Scientist: The binder covers a face made mostly of β-strands, with their adjoining loops, on a YtkA-like domain-containing protein from Gemmatimonadota.

The target is: MTNRLPRGGRTLAATILGGALLAACGAAPRADITLRSDHFEFRVSSDPSPPRAREPIIYTVTVLDRNTRQLVDNGEGQIYATSIDRVNKYDSFTPGREAGTYTARLSYTTAGDWALGMRFRPDSTKPLEKVEWTQTVRAERPISERPAH

The starting minibinder is: SEEEALEAMIDDMLEYFERMLDELMAEQEAKEEQEEDDWGQPDFDSLHLLAMQAKLEKIERQMEEEDADLEEILRLLMEQQRALMEFIREQQQ

Modelled complex:
């Protein structure tokens, strides 16, 4: 006697989603954008989101293998950005708190549109894979809204 | 009319920039396929092209607005020309 999942797994997934209502604690990471290279999926978020000029921006990137859907731990990567005025910024990935999760920090000098890229490899023996996108960076906060001491 | 002539010139410039950016992006992609990856500072050339393309797309959206300010659009396109020429000059070094 075999205990198989029904062929309607897609339908069951929808039913589970509706029934569960995500009443679960909801610890799943949120992604502001999802990007795909040949072999990887990158789930990217920032704090603050959207980014603001002239304050530190912490990027959190979760990397999955597109075929196996497994998290890719112990990889190497960089995030980088430029503006139309050729102001270049970059930072290397630091391991995050969770497996397959990485952090990096950027600080944008101006508001407006920036072009961003990431490059990543799962270890030093593999080629780097690149993704690129654009990001609107918000103006810096007024002085009245900044923390004071 | 003078407005129609300005619109036609702007349309020609948009078409020109789109073609030029497409060609430069294709050349950049081909260059990157030939080069070995070097762990270190990223190569920002493809990103500079992406930034110029994003700006061009924004200008195109402004041109589509009912109240498009054609003189402002022309000014932005002249800035785009300077950025493009600077990129090309740097590639020749």
């Amino acid at each position: 006697m075999t205990n198989r999942l029904p062929r309607g797994g897609r339908t069951l997934a929808a039913t589970i989603l509706g029934g569960a209502l995500l009443a679960a604690c909801g610890a799943a990471p949120r992604a502001d954008i999802t990007l795909r290279s040949d072999h990887f999926e990158f789930r990217v978020s920032s704090d603050p989101s959207p980014p603001r000029a002239r304050e530190p921006i912490i990027y959190t990137v979760t990397v999955l293998d597109r075929n196996t859907r497994q998290l890719v731990d112990n990889g190497e990567g960089q995030i980088y950005a430029t503006s139309i005025d050729r102001v270049n910024k970059y930072d290397s990935f630091t391991p995050g708190r969770e497996a397959g999760t990485y952090t990096a920090r950027l600080s944008y000098t101006t508001a407006g549109d920036w072009a961003l890229g990431m490059r990543f490899r799962p270890d030093s023996t593999k080629p780097l894979e690149k993704v690129e996108w654009t990001q609107t960076v918000r103006a810096e906060r007024p002085i009245s809204e900044r923390p004071a001491h | 009319s003078e407005e129609e002539a300005l619109e036609a010139m702007i349309d020609d410039m948009l078409e020109y920039f789109e073609r030029m950016l497409d060609e430069l992006m294709a050349e950049q992609e081909a260059k990157e396929e030939q080069e070995e990856d070097d762990w270190g500072q990223p190569d920002f050339d493809s990103l500079h092209l992406l930034a110029m393309q994003a700006k061009l797309e924004k200008i195109e959206r402004q041109m589509e607005e009912e109240d498009a300010d054609l003189e402002e659009i022309l000014r932005l396109l002249m800035e785009q020309q300077r950025a493009l020429m600077e990129f090309i000059r740097e590639q020749q070094q």

Colleague: Every structure and binding outcome here is a computational judgment of a predicted interface, with nothing measured. Each round makes replacements in the parent, the best binder so far.

Scientist: We begin with p.Phe44His and p.Leu50Met, in the binder's second helix. Phe44 lies against target Tyr80, Ala81 and Asn88 through Tyr90, and Leu50 against target Ala115 and Glu132 through Thr134. Keep or toss?

Colleague: Toss; predicted binding worsens. His44 hydrogen-bonds to the target backbone but leaves Tyr90, while Met50 leaves Thr134. Poorer packing may be responsible, at either position.

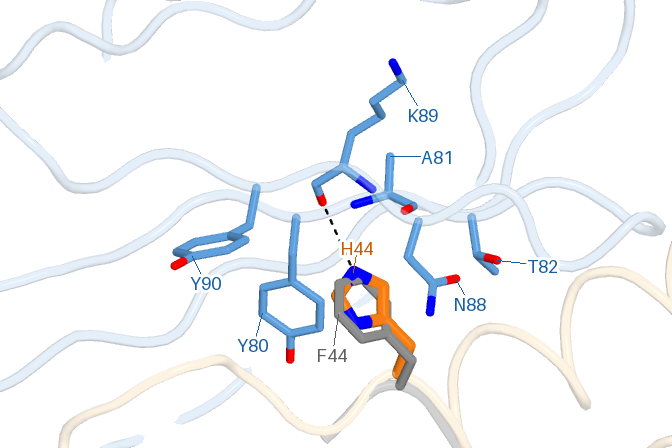
Replacement p.Phe44His, with the old side chain gray, the new one orange, and target residues including Tyr80 and Tyr90 blue. Only one of the repeated predictions is pictured each time, with dashes for its possible hydrogen bonds; the text follows the consensus of the predictions, so the two can differ.

Scientist: Binder Ala51, on that helix, only grazes target Thr82, Ser83, Ile84 and Ala115. Might p.Ala51Ile make a weaker binder?

Colleague: A stronger one, in fact, by prediction, and it becomes the parent. Ile51 nestles against target Ser83, Ile84, Asp113 and Trp114, probably filling space that alanine leaves empty.

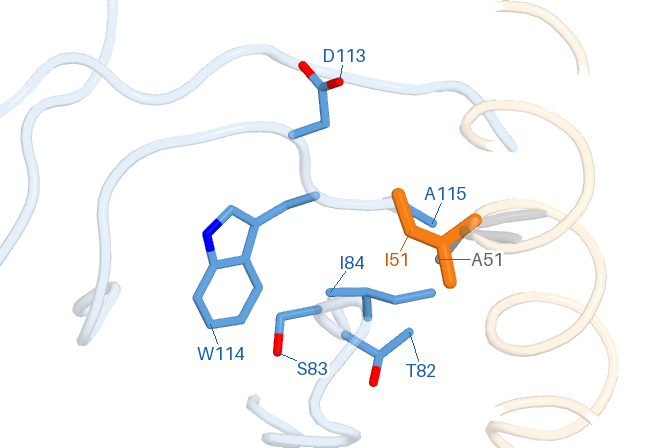
Replacement p.Ala51Ile among target Ser83, Ile84, Asp113 and Trp114.

Scientist: Binder His48 hydrogen-bonds to target Thr82, Arg86 and Asn88. Does p.His48Tyr do anything to binding?

Colleague: Yes, it is predicted to weaken it. Tyr48 rests on target Ile84 and Arg86 without those bonds, suggesting that histidine's compact ring and nitrogens suit this polar patch better.

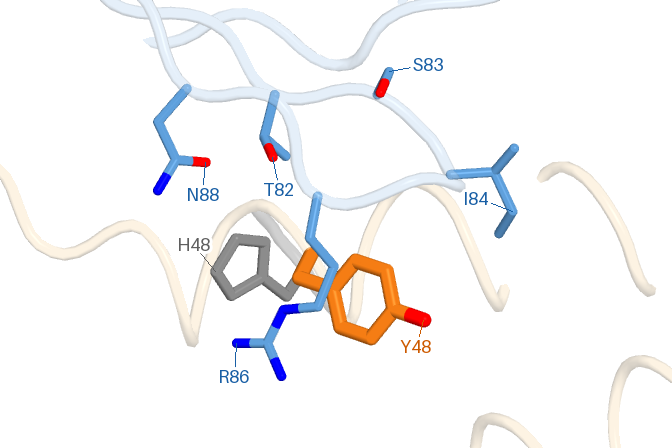
Replacement p.His48Tyr beside target Thr82, Arg86 and Asn88.

Scientist: Next, p.Phe44Glu removes the ring on target Tyr80 and Tyr90, and p.Glu90Arg changes a third-helix residue salt-bridged to target Arg86. If built, would this beat the parent?

Colleague: Probably not; it is predicted to fall far short. Glu44 bonds with target Arg86 and Asn88 but abandons the tyrosines, binder Arg90 puts positive charge beside Arg86, and the binder shifts. Lost packing and repulsion could both contribute.

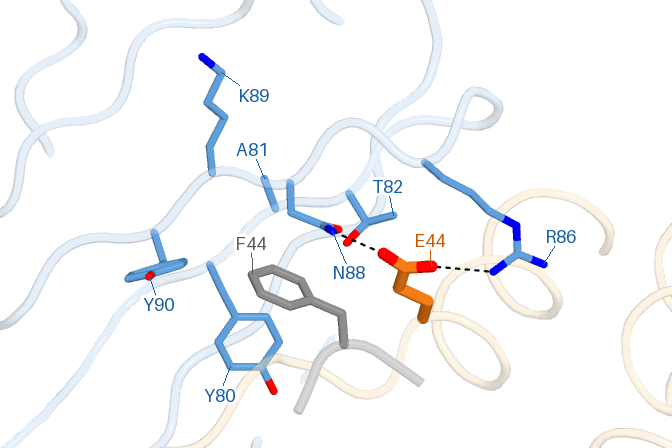
Replacement p.Phe44Glu with target Tyr80, Arg86, Asn88 and Tyr90.

Scientist: In the binder's loop, Asp38 makes a backbone hydrogen bond to target Arg119. Binder Leu47 sits among target Tyr80 through Thr82, Ala115, Leu116 and Glu132. Keep or toss p.Asp38Asn with p.Leu47Met?

Colleague: Toss; computed binding worsens greatly. Both new residues retain their partners, so their own contacts don't explain it. Nearby, binder Gly40 loses its bond to target Gln78 and binder Pro42 leaves target Tyr90, perhaps reflecting a disturbed loop.

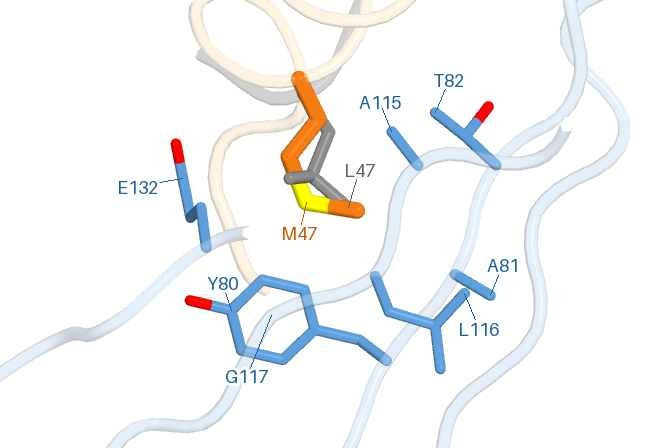
Replacement p.Leu47Met among target Tyr80, Ala115, Leu116 and Glu132.

Scientist: Glu32, in the binder's first helix, forms a salt bridge with target Lys130. I wonder whether p.Glu32Phe weakens binding.

Colleague: Yes, the prediction is weaker. Phe32 leans on target Leu128 and Lys130. Binder Glu29 and Asp43 now pair with that lysine, but apparently cannot offset the lost bridge and nearby hydrogen bonds.

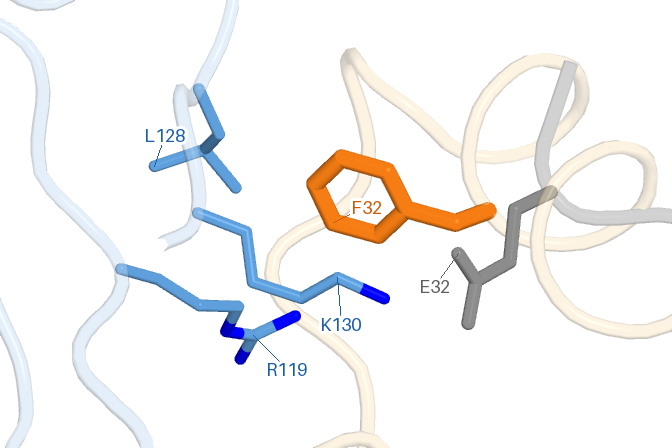
Replacement p.Glu32Phe near target Leu128 and Lys130.

Scientist: Binder Glu86, in the third helix, rests against target Arg86. Does p.Glu86His have any effect?

Colleague: Not really; it is neutral as modelled, and the parent stays. His86 keeps the contact and adds a hydrogen bond to that arginine, without evident benefit.

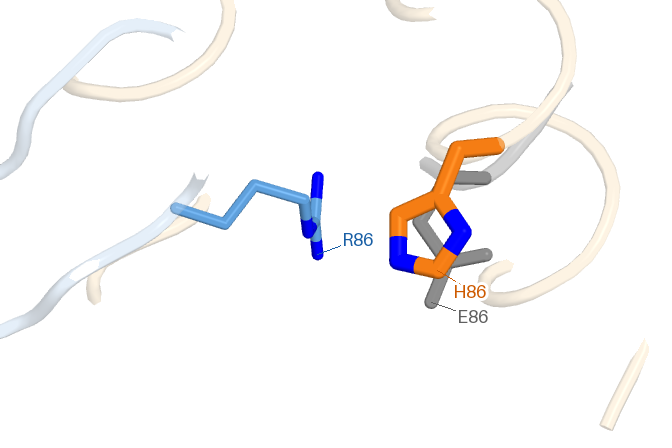
Replacement p.Glu86His beside target Arg86.

Scientist: Binder Ser46, early in the second helix, hydrogen-bonds to target Lys130 and Glu132. Would a p.Ser46Val variant outdo the parent?

Colleague: Probably not; its predicted binding falls short. Val46 touches Glu132 but has no hydroxyl to make those bonds, which is the likely cost.

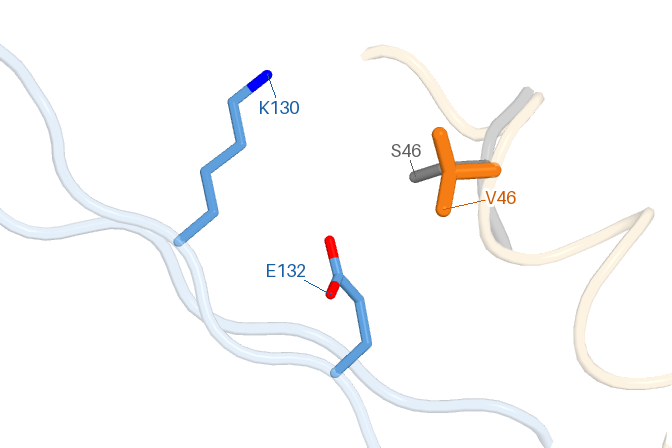
Replacement p.Ser46Val with target Lys130 and Glu132.

Scientist: Binder Lys55 lies against target Ile84, while binder Phe87 just brushes target Arg86. Keep or toss p.Lys55Ala with p.Phe87Glu?

Colleague: Toss; expected binding declines. Glu87 gains a salt bridge to Arg86, but Ala55 scarcely reaches Ile84. Losing lysine's long side chain may outweigh the bridge, though neither replacement is tried alone.

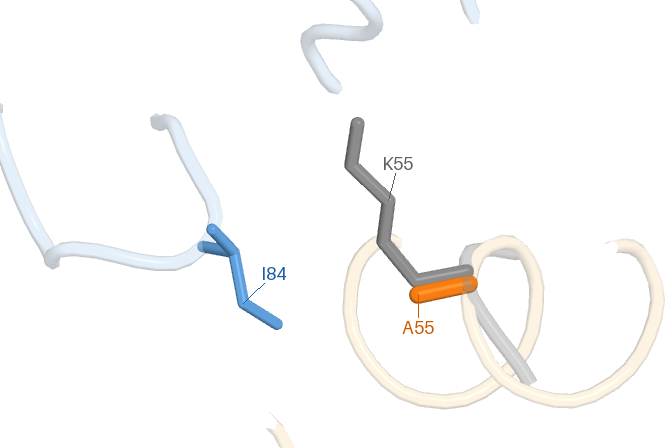
Replacement p.Lys55Ala near target Ile84, with the old binder overlaid on the new pose.

Scientist: Back to binder Leu50, on target Ala115 and Glu132 through Thr134. Could you tell me whether p.Leu50Trp gives a weaker binder?

Colleague: Yes, a much weaker one in the prediction. Trp50 loses Ala115, and binder Ser46 loses its bond to target Glu132. The bulky ring probably fits poorly and unsettles its neighbours.

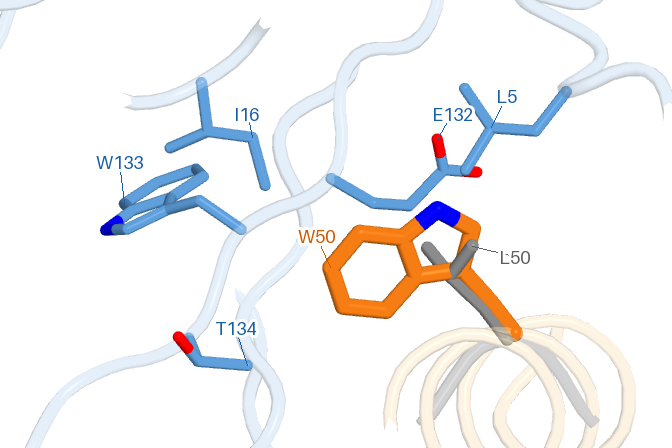
Replacement p.Leu50Trp by target Glu132, Trp133 and Thr134, with the old binder overlaid on the new pose.

Scientist: Binder Asp43, in the loop, hardly meets target Tyr80, and binder Phe87 hardly meets target Arg86. Does p.Asp43Ser with p.Phe87Tyr do anything at all?

Colleague: Yes, it strengthens predicted binding, and both join Ile51 in the parent. Ser43 and Tyr87 remain just as marginal, so the contacts explain neither the gain nor which replacement supplies it.

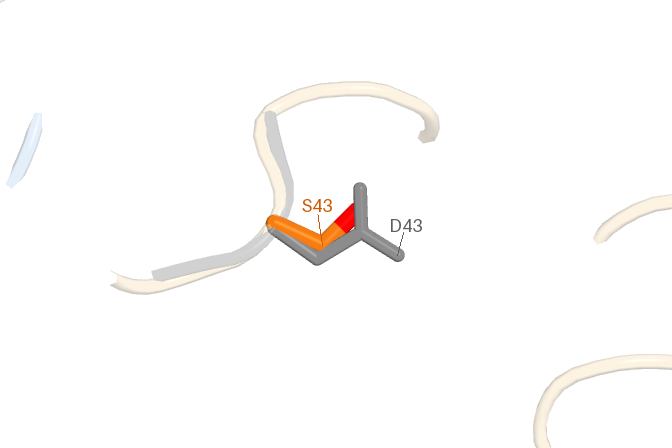
Replacement p.Asp43Ser, with no target residue close enough to draw.

Scientist: Binder Glu64, in the second helix, has no steady target contact. Assuming p.Glu64Asp were built, would it beat this parent?

Colleague: Probably not; they are predicted to be even, so the parent stands. Asp64 keeps the charge and likewise has no lasting partner, which may be why.

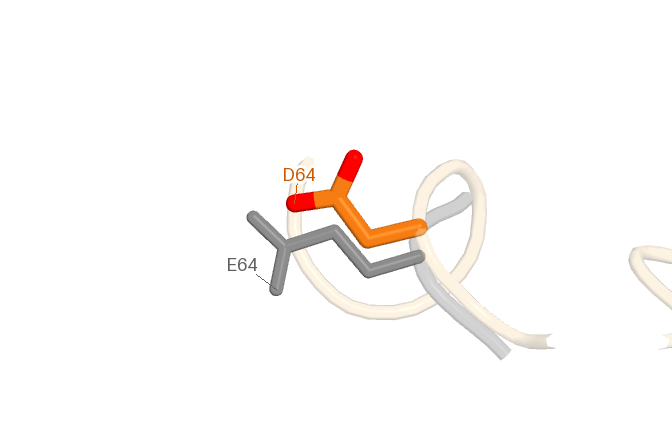
Replacement p.Glu64Asp, with no target residue within drawing range.

Scientist: Now p.Phe44Trp enlarges the ring lying on target Tyr80, Ala81 and Asn88 through Tyr90. Keep or toss?

Colleague: Either; computed binding is about the same, and Phe44 stays. Trp44 trades target Lys89 for Thr82 but holds both tyrosines, plausibly what matters here.

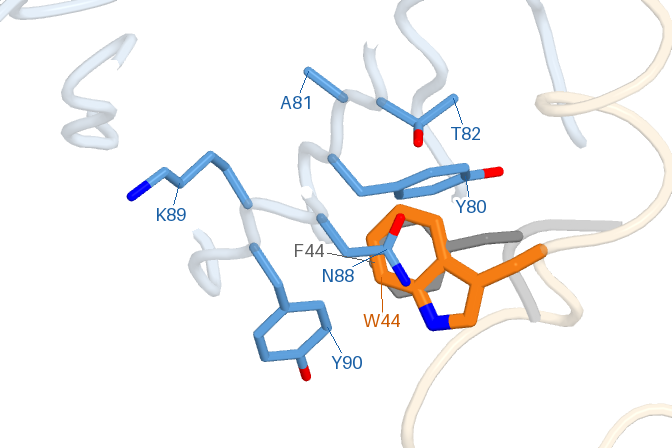
Replacement p.Phe44Trp against target Tyr80, Thr82 and Tyr90.

Scientist: Asp37, in the binder's loop, touches target Leu128 and hydrogen-bonds to its backbone, while binder Glu64 has no regular partner. Might p.Asp37Leu with p.Glu64Asp weaken binding?

Colleague: Yes, as modelled. Leu37 still touches Leu128 but loses the bond, and Asp64 remains unengaged. Since p.Glu64Asp alone is neutral, that missing bond is the likely cause.

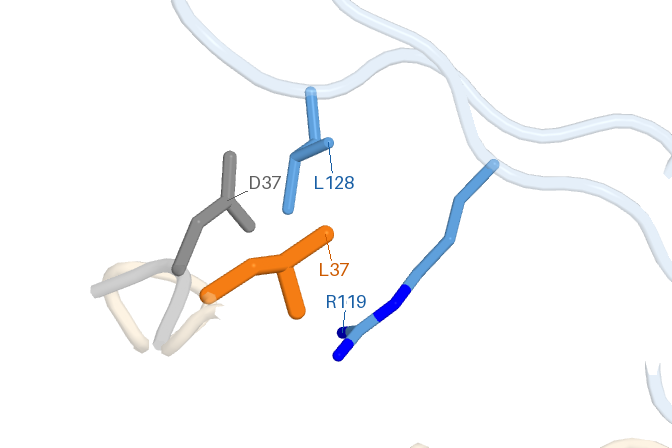
Replacement p.Asp37Leu near target Arg119 and Leu128, with the old binder overlaid on the new pose.

Scientist: Binder Phe44 covers the target tyrosines, and binder His48 bonds to target Thr82, Arg86 and Asn88. Does combining p.Phe44Trp and p.His48Tyr change anything?

Colleague: Yes, predicted binding weakens. Trp44 keeps the tyrosines, while Tyr48 again meets target Ile84 and Arg86 without hydrogen bonds. Their separate rounds point to p.His48Tyr as the liability.

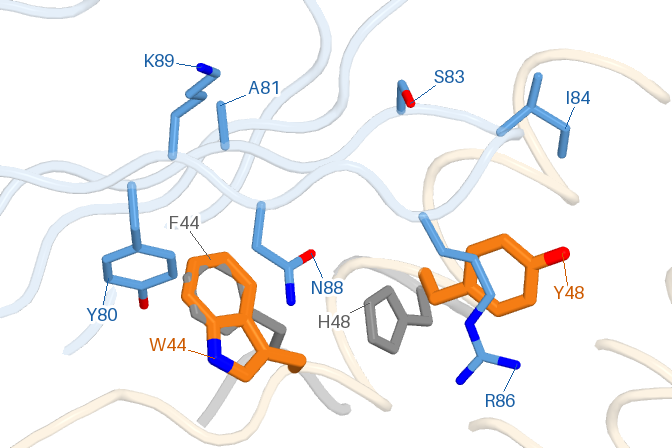
Replacements p.Phe44Trp and p.His48Tyr with target Tyr80, Ile84, Arg86 and Asn88.

Scientist: Neither Glu35 in the binder's loop nor its Glu64 touches the target consistently. Would p.Glu35Gln with p.Glu64Asp surpass the parent?

Colleague: Probably not; the prediction is a tie, and the parent remains. Neither new residue finds a steady partner, so presumably the interface is little affected.

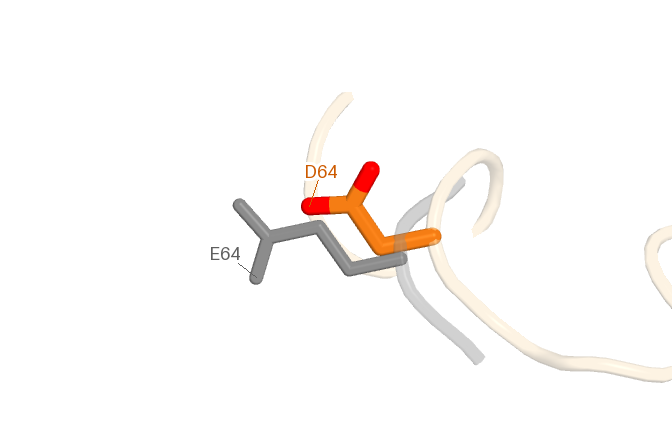
Replacement p.Glu64Asp, with no target residue near enough to show.

Scientist: Binder Leu47 sits on target Tyr80, Ala81, Ala115 through Gly117, and Glu132. Keep or toss p.Leu47Val?

Colleague: Toss; predicted binding drops sharply. Val47 reaches only target Thr82 and Ala115, and binder Ser46 and His48 lose bonds to target Lys130 and Thr82, respectively. Valine seems too short to span the strands. Reach may not suffice, though, since the earlier pair containing methionine also fares badly.

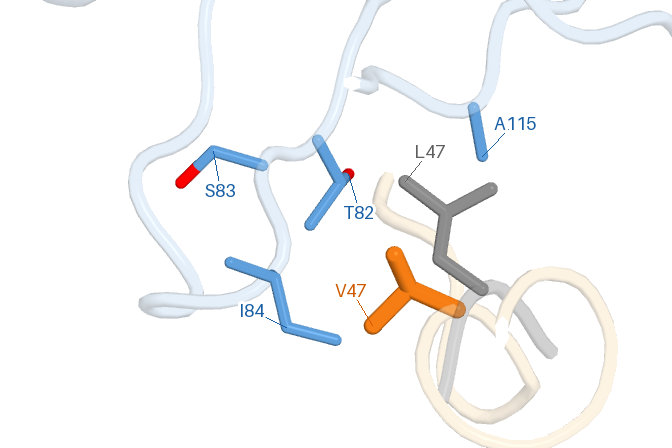
Replacement p.Leu47Val near target Thr82 and Ala115.

Scientist: Which design comes out best overall?

Colleague: The one carrying p.Asp43Ser, p.Ala51Ile and p.Phe87Tyr. It is predicted to bind better than the start, with a confidently modelled interface.

Its sequence is: SEEEALEAMIDDMLEYFERMLDELMAEQEAKEEQEEDDWGQPSFDSLHLLIMQAKLEKIERQMEEEDADLEEILRLLMEQQRALMEYIREQQQ

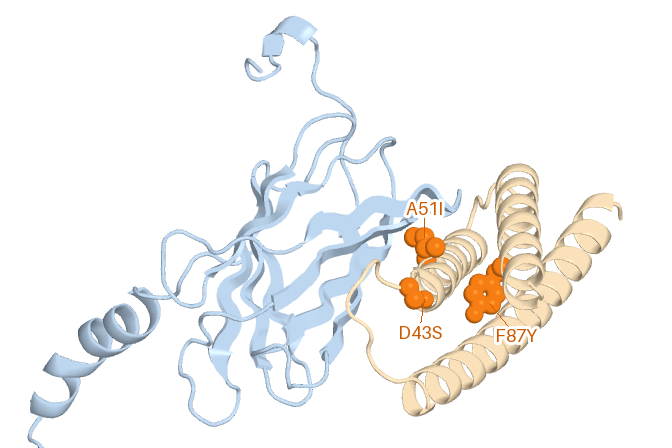
The whole final complex, with the target pale blue, the binder pale orange, and side chains that differ from the start as orange spheres.

Scientist: So what does this target want from a binder?

Colleague: The predictions favor a second helix that lays well-fitted hydrophobic side chains across the strands. That means leucine at binder positions 47 and 50, isoleucine at 51, and phenylalanine or tryptophan at 44, against target Tyr80 and Tyr90.

Around these, they favor specific polar partners: binder His48 for target Thr82, Arg86 and Asn88, binder Ser46 for target Lys130 and Glu132, binder Glu32 for target Lys130, and binder Asp37 for the backbone of target Leu128. Binder Ser43 and Tyr87 are favored as a pair, for reasons unclear.

They argue against shrinking binder position 47, putting a bulky ring at 50, or trading those polar bonds for hydrophobic contact. Less certainly, because the replacements come in pairs, they disfavor a polar residue at binder position 44, alanine at 55, and positive charge facing target Arg86.